Researcher: The site on this Imperialibacter metallophosphoesterase mixes charged side chains, histidines, exposed backbone and nonpolar patches. A binder has to cover the greasy parts while compensating any polar group it takes out of water. Ours is a 67-residue minibinder.

Target: MKIQFASDLHLEMAPNSIWMEENSLIPSADILILAGDITHLHEDWFREPYFDTLSSQFKKVYMIAGNHEFYRYSFDIEGLFPSMKIQVRKNIVYLNNQVIKQGNVRLLFTTLFTHITNHKFIDPRMNDFRVSKYKDERFSTHEYNECHALCLAFLKTALAKPFEGKTVVVSHHAPYPPYYCDYPDSMSLNEAFHTDLLWLTEKNKIDHWIHGHTHHNQVPLTIGKTTFHTNQLGYTVANEHGAFRRDMVLEI

Starting binder: MTKEELIEEGRRLLRMFGSGIIPDLEDLKEIAKGLAEYVDPSLKEYVDEIDDSEDAVDALVMIMERL

A model of the two together, with the target as the first chain:
């Protein structure tokens, strides 16, 4: 089975929208997975013409939210939980904390978040905690950790169920320590981007893990029995798109 | 700072924002004004009036797109 994937298209940025119009995805599988940071979830987001294009090009599209979907107080993060499934088009579904089975493949979808310990340092330094809302209030690092705990509980529960086929996890946040990335990041803020779930991949059969958020693509990373994949557009104006593939496919 | 150094610092600040980090407002404005010289020097006065980091990011994006 072939699964095409991408993330961090950031269509809220005009340079990215223009770039994608000129450099559209090349349909290369029946299934497309979008691993978050696609566009803002403002009230009219379902009217975005890009979703009509995707609907015509793919048999099925699965989407998750990243952190940028919630910016500008557009969508209450509470709406992701305990799970979410929203029909965007006939063949496009927006998910959180959901299991999808396709033949001998099990797909687990979760935004994931991370676990923050340095609350006083991180809270004033991350846009997530300035322009996002949870239960009609400002989103804080404490609620961020609650969201992560719920996503992790979903993963534990789903993975505890026996499955004879292949298991693929899709998250937005990176599920491994930052030292597996070969690009500089903000070391004091790393806990807002990465969560160490390698213990989860050791205890469970996870064949593939697709994620985004880092805006840096490297060759697929194999740790133990799990291979981690990215295909992130990132900010085109910041020249983050050089390794982005319009036809990136996972063969399972 | 050379033009190339300003471009690379602008990219760094935008990468921070894309990751969800709030870039320093004065850093954003300094880089945006430096790059405005190569696009439209009148934008320096526009950037000087900005008092919010998200608006400064928007200005930096606009200026860098026109380079």
């Amino acid at each position: 089975m072939k699964i095409q994937f991408a993330s961090d298209l950031h269509l809220e940025m005009a340079p990215n929208s223009i770039w994608m119009e000129e450099n559209s995805l090349i349909p290369s599988a029946d299934i497309l997975i979008l691993a978050g940071d696609i566009t803002h979830l403002h009230e009219d987001w379902f009217r975005e013409p890009y979703f009509d294009t995707l609907s015509s090009q793919f048999k099925k599209v699965y989407m998750i939210a990243g952190n940028h979907e919630f910016y500008r107080y557009s969508f209450d993060i509470e709406g992701l939980f305990p799970s979410m499934k929203i029909q965007v088009r006939k063949n496009i579904v927006y998910l959180n904390n959901q299991v999808i089975k396709q033949g001998n493949v099990r797909l687990l979808f979760t935004t994931l978040f991370t676990h923050i310990t340095n609350h006083k340092f991180i809270d004033p330094r991350m846009n997530d905690f300035r322009v996002s809302k949870y239960k009609d209030e400002r989103f804080s690092t404490h609620e961020y950790n609650e969201c992560h705990a719920l996503c992790l509980a979903f993963l534990k529960t789903a993975l505890a169920k026996p499955f004879e086929g292949k298991t693929v996890v899709v998250s937005h946040h990176a599920p491994y320590p930052p030292y597996y990335c070969d690009y500089p990041d903000s070391m004091s803020l790393n806990e807002a981007f990465h969560t160490d779930l390698l213990w989860l991949t050791e205890k469970n059969k996870i064949d593939h893990w697709i994620h985004g958020h880092t805006h840096h693509n490297q060759v697929p990373l194999t740790i133990g029995k799990t291979t981690f994949h990215t295909n992130q557009l990132g900010y085109t104006v910041a020249n983050e798109h050089g390794a982005f593939r319009r036809d990136m496919v996972l063969e399972i | 700072m050379t033009k190339e150094e300003l471009i690379e610092e602008g990219r760094r600040l935008l990468r921070m924002f894309g990751s969800g980090i709030i870039p320093d407002l004065e850093d954003l404005k300094e880089i945006a004004k430096g790059l405005a010289e190569y696009v439209d020097p009148s934008l320096k006065e526009y950037v000087d009036e900005i008092d919010d980091s998200e608006d400064a990011v928007d200005a930096l994006v606009m200026i860098m797109e026109r380079l």

How do they meet?

Modeller: Every structure and outcome here is computed, not measured. The binder's helix 1 lies against target H68, F193 and Y235, and the following loop pairs with the backbone of target R125 and N127. Helix 4 brings acidic side chains to target R72 and extends to target P15. Each step is compared with the reference, the best design so far, and swaps always name binder residues.

Researcher: Is E65M expected to increase affinity for the target?

Modeller: Yes, an increase is expected. In helix 4, binder E65 rests against target P15, while methionine reaches both A14 and P15. These nonpolar residues probably suit an uncharged, flexible neighbour better than a carboxylate. E65M enters the reference.

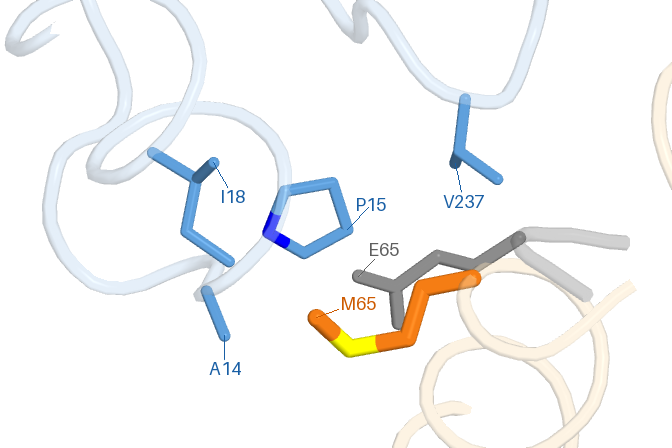
E65M near target A14, P15 and I18, with the old side chain gray, the new one orange and target residues blue. These views use one predicted model apiece and draw its polar contacts as dashes; the description keeps to bonds found in a majority of the models.

Researcher: Is G18M predicted to be beneficial, detrimental or neutral?

Modeller: Strongly detrimental. Binder G18, in helix 1, hydrogen-bonds through its backbone to target H68. With methionine, the binder cannot be placed reliably, so there are no new contacts to inspect. A long side chain may not fit where the backbone comes so close. The reference stands.

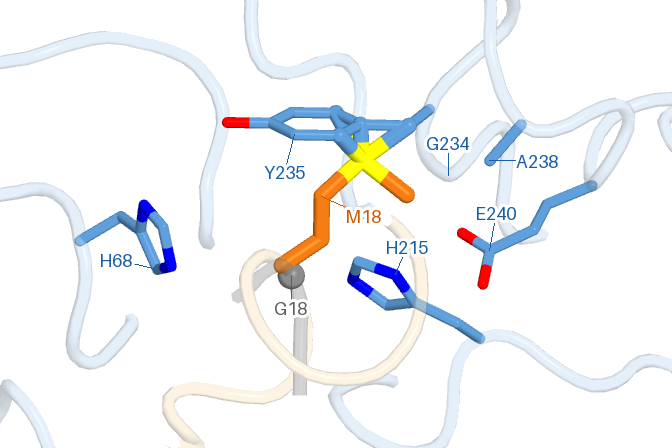
G18M with target H68, H215 and Y235.

Researcher: Consider I22V. Does it raise, lower or preserve predicted binding?

Modeller: It preserves it. Either residue in this binder loop makes a backbone hydrogen bond with target R125 and touches R125, M126, N127 and R130, so isoleucine's extra carbon seems dispensable. Elsewhere, binder F17 gains contact with target N127, and binder D52 loses its salt bridge to target R130. The reference keeps I22.

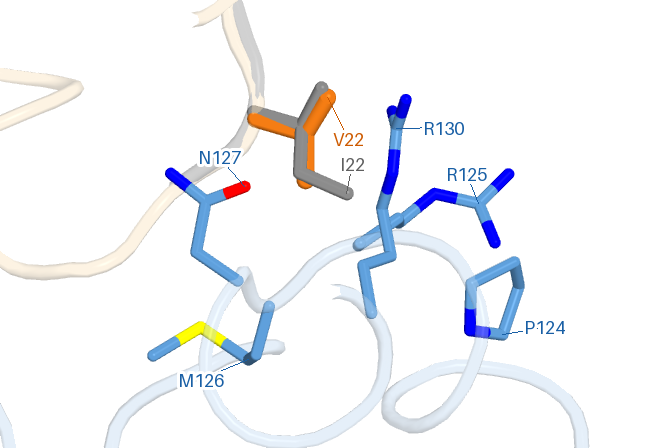
I22V with target R125, M126, N127 and R130.

Researcher: Should we expect higher affinity from G18N?

Modeller: No, a decrease is expected. Asparagine keeps the backbone bond to target H68, adds hydrogen bonds to target H10, H215 and E240, and touches Y235. More contacts need not mean a better interface: fitting an amide here and stripping away its water may cost more than those bonds return. The swap is dropped.

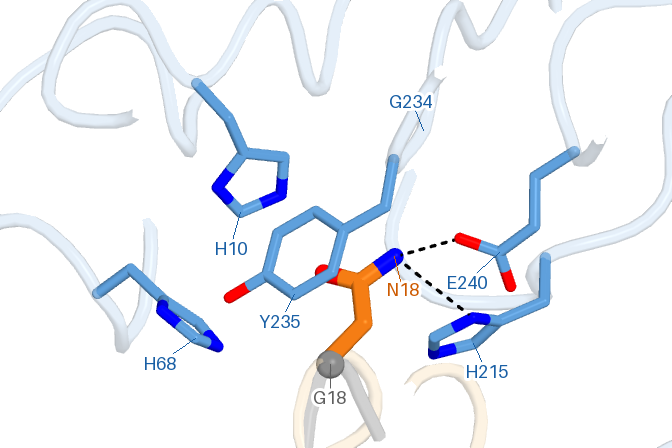
G18N with target H10, H68, H215 and E240.

Researcher: Which label does the prediction give I22V+S53Q?

Modeller: Neutral. Valine again keeps the contacts of isoleucine. In helix 4, binder S53 hydrogen-bonds to target R130, and glutamine keeps that link while also reaching target N127. However, binder E54 loses its bond to N127 and binder D52 its salt bridge to R130, so gains and losses may cancel. Neither swap is kept.

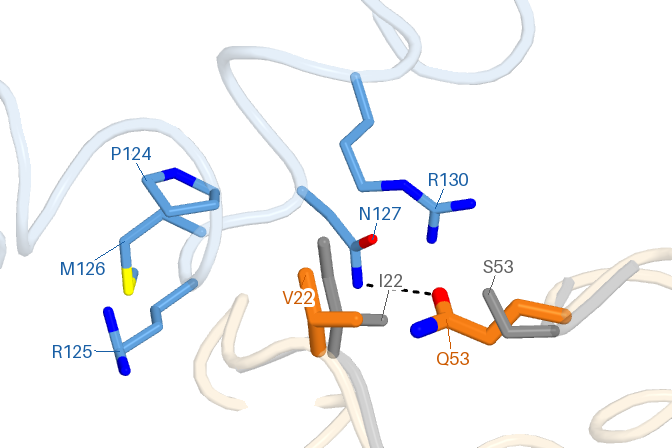
I22V+S53Q with target R125, N127 and R130.

Researcher: What does F17W do to modelled binding?

Modeller: It lowers it. Binder F17, in helix 1, leans on target Y235, and tryptophan touches target N127 as well. Meanwhile, binder S53, E54 and D58 lose their polar links to target R130, N127 and R72, respectively. The larger ring may disturb the seating of helix 4. The reference is unchanged.

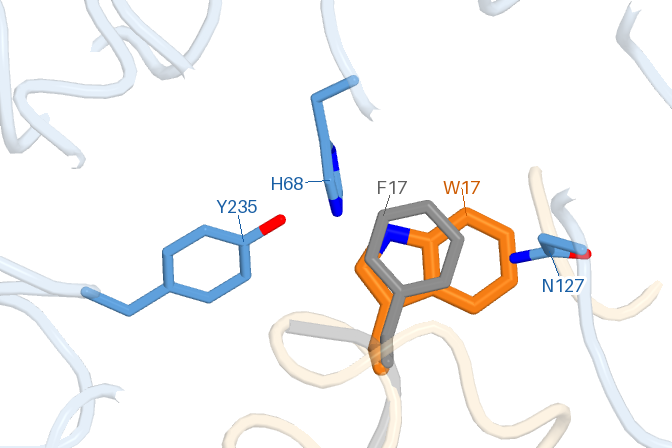
F17W with target H68, N127 and Y235.

Researcher: Is S19I expected to increase affinity?

Modeller: Yes, it is. Binder S19, in helix 1, touches only target F193, whereas isoleucine also reaches Y183, T214 and H215. Binder F17 now lies against target H68, and the backbone of binder G18 bonds to target H215. A branched hydrocarbon probably fills this largely aromatic corner better than a small hydroxyl. S19I joins E65M in the reference.

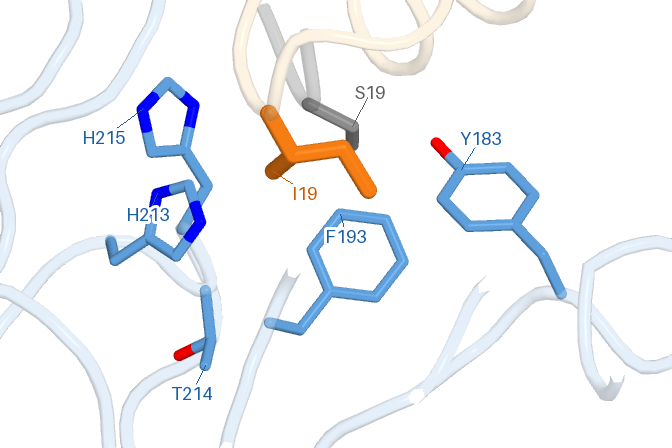
S19I with target Y183, F193, T214 and H215.

Researcher: Choose a predicted label for F17Y+G18A: beneficial, detrimental or neutral.

Modeller: Beneficial. Alanine keeps the backbone bond to target H68, loses the one to H215, and nestles against target H215 and Y235. Tyrosine stays on Y235 but gives up phenylalanine's contacts with H68. Binder E54 gains a salt bridge to target R130, while binder I19 leaves target T214. A methyl group may be small enough to fill space without crowding, but this step cannot assign credit to either swap. Both enter the reference.

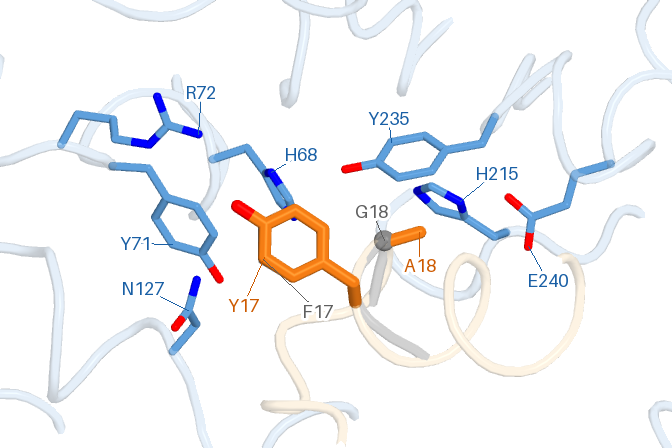
F17Y+G18A with target H68, H215 and Y235.

Researcher: Consider E54M. Is binding predicted to rise, fall or hold?

Modeller: To hold. Binder E54, in helix 4, forms salt bridges with target R72 and R130, hydrogen-bonds to N127 and touches V131. Methionine loses the polar links and lies against target Y71, R72 and V131. Nonpolar contact apparently makes up for the charge pairing. E54 stays.

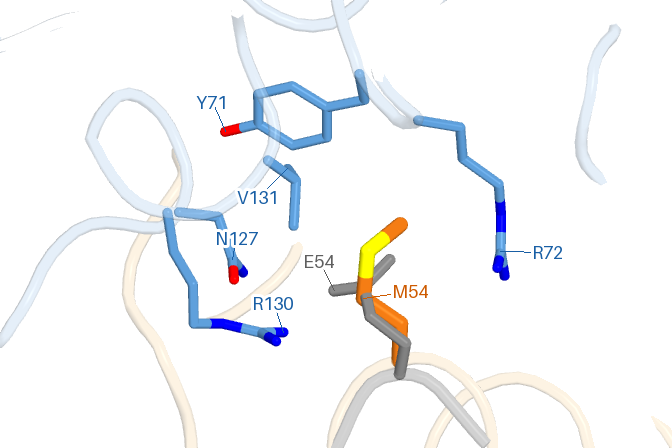
E54M with target Y71, R72, R130 and V131.

Researcher: Is an affinity gain expected from S53W?

Modeller: No, a large decrease is expected. Serine's hydrogen bond to target R130 gives way to a ring resting on target N127. Binder D52 also loses its salt bridge to R130, binder E54 its bond to N127, and binder A18 its contact with target H215. The glutamine variant tolerates similar polar losses, so the difference may lie in tryptophan's rigid bulk or its failure to bond to R130. S53 stays.

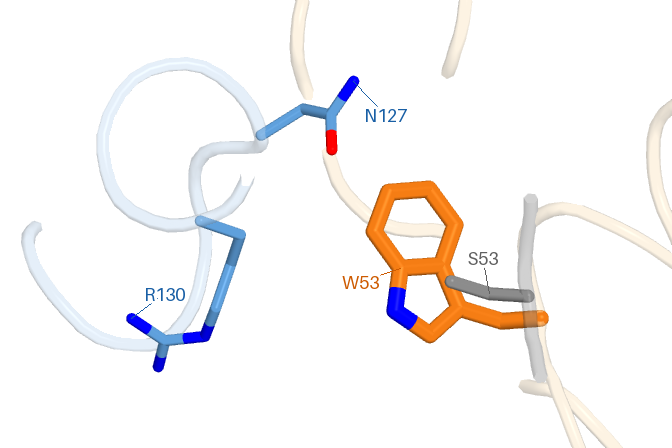
S53W with target N127 and R130.

Researcher: How is A18M labelled in the predictions?

Modeller: Strongly detrimental. Methionine retains alanine's links to target H68 and Y235, but leaves H215 and extends to H10 and M13. Binder Y17 comes off target Y235 as binder L14 and V61 meet it, and binder E54 loses target R72 and V131. This suggests that the interface must shift to accommodate the longer chain. A18 stays.

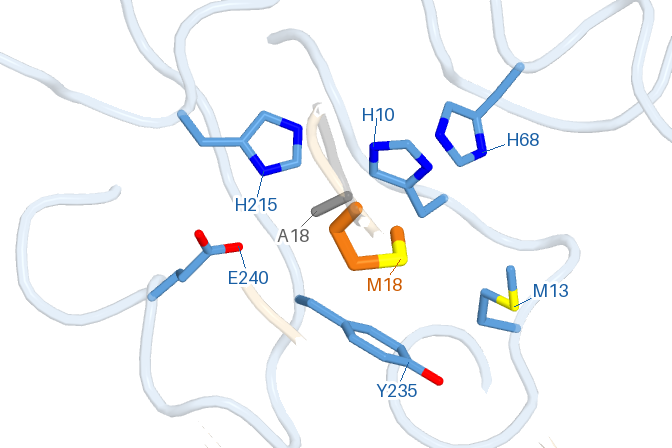
A18M with target H10, M13, H68 and Y235.

Researcher: Does G20P+D52F raise, lower or preserve computed binding?

Modeller: It lowers it sharply. Both are binder loop positions: G20 pairs backbone to backbone with target N127, and D52 forms a salt bridge with target R130. No trustworthy arrangement emerges for the variant. Proline restricts the backbone and lacks an amide hydrogen, while phenylalanine removes a charge, so either could be responsible. Neither is kept.

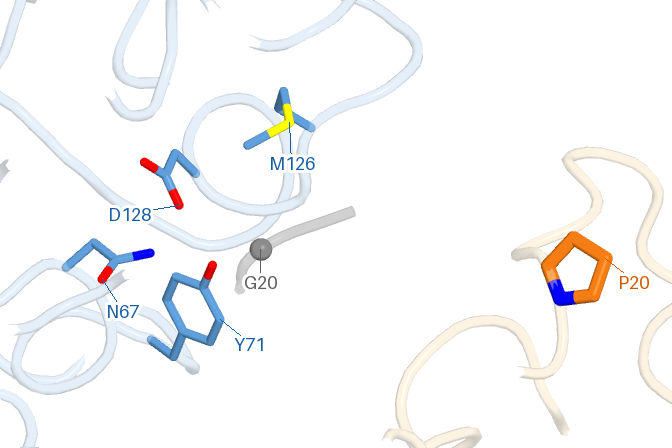
G20P, with the variant laid onto the earlier design's pose, near target N67, Y71, M126 and D128.

Researcher: Is A18Y+V61I expected to increase affinity?

Modeller: No, a steep drop is expected. In the reference, binder A18 sits against target H215 and Y235, and binder V61, in helix 4, against target M13 and P15. How the variant docks is uncertain. Crowding by tyrosine would fit the other large residues tried at position 18, but V61I is not tested alone and may contribute. Both are dropped.

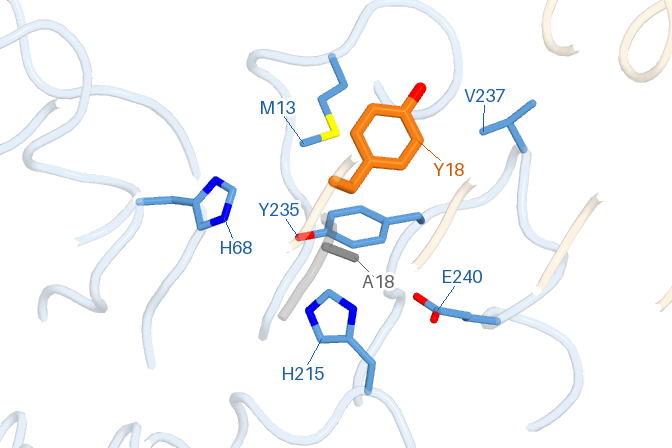
A18Y with target H68, H215 and Y235.

Researcher: Beneficial, detrimental or neutral: what is predicted for M64F?

Modeller: Neutral. Binder M64, in helix 4, only grazes target V237, and phenylalanine makes fuller contact. Binder R11 gains a hydrogen bond to the V237 backbone but leaves target N239, and binder A18 loses target H215. The exchange appears even, and M64 stays.

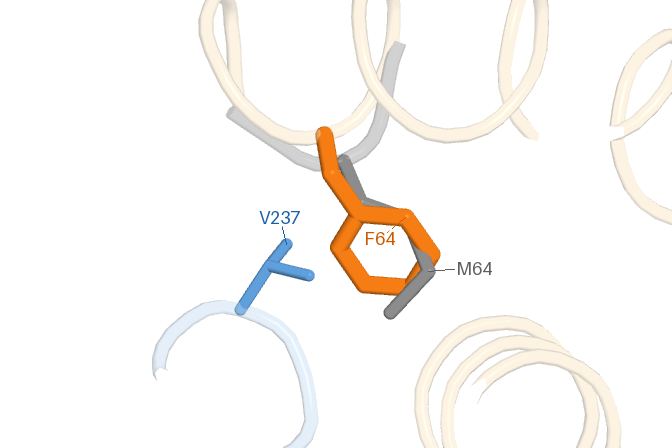
M64F with target V237.

Researcher: Consider R11D. What happens to predicted binding?

Modeller: It falls a long way. Binder R11, in helix 1, lies along target A238 and N239, while the shorter aspartate reaches only A238. That small contact change hardly explains so large an effect. Placing a negative charge in the region of target E240 might matter, but that is an inference. R11 stays.

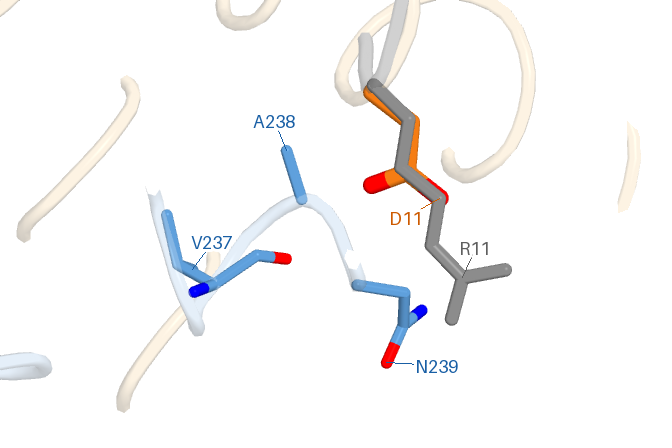
R11D with target V237, A238 and N239.

Researcher: Which design comes out best overall?

Modeller: The one carrying F17Y+G18A+S19I+E65M. It ranks far above the start, and its interface is predicted with confidence.

Its sequence: MTKEELIEEGRRLLRMYAIGIIPDLEDLKEIAKGLAEYVDPSLKEYVDEIDDSEDAVDALVMIMMRL

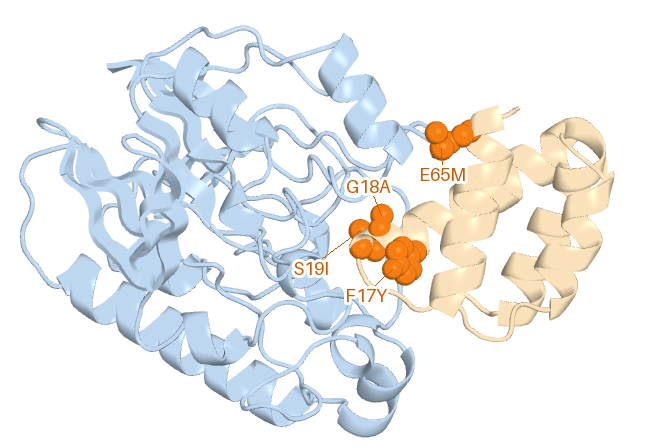
The whole final complex, with the target pale blue, the binder pale orange and side chains that differ from the start as orange spheres.

Researcher: What does this target want from a binder?

Modeller: In helix 1, the predictions favor a very small residue at binder position 18, beside target H68, H215 and Y235, flanked by phenylalanine or tyrosine at 17 and a branched hydrophobe at 19 against target F193. They also favor arginine over aspartate at 11. The best design keeps its loop paired with the target's backbone through G20 and I22, where valine serves about as well.

In helix 4, they favor a side chain at 53 that can hydrogen-bond to target R130, and methionine at 65 over target A14 and P15. Binder position 54 accepts glutamate or methionine, and 64 accepts methionine or phenylalanine.

They argue against residues larger than alanine at 18, tryptophan at 17 or 53, and the combination G20P+D52F. Added contacts are no guarantee of improvement, especially when neighbouring residues lose their own.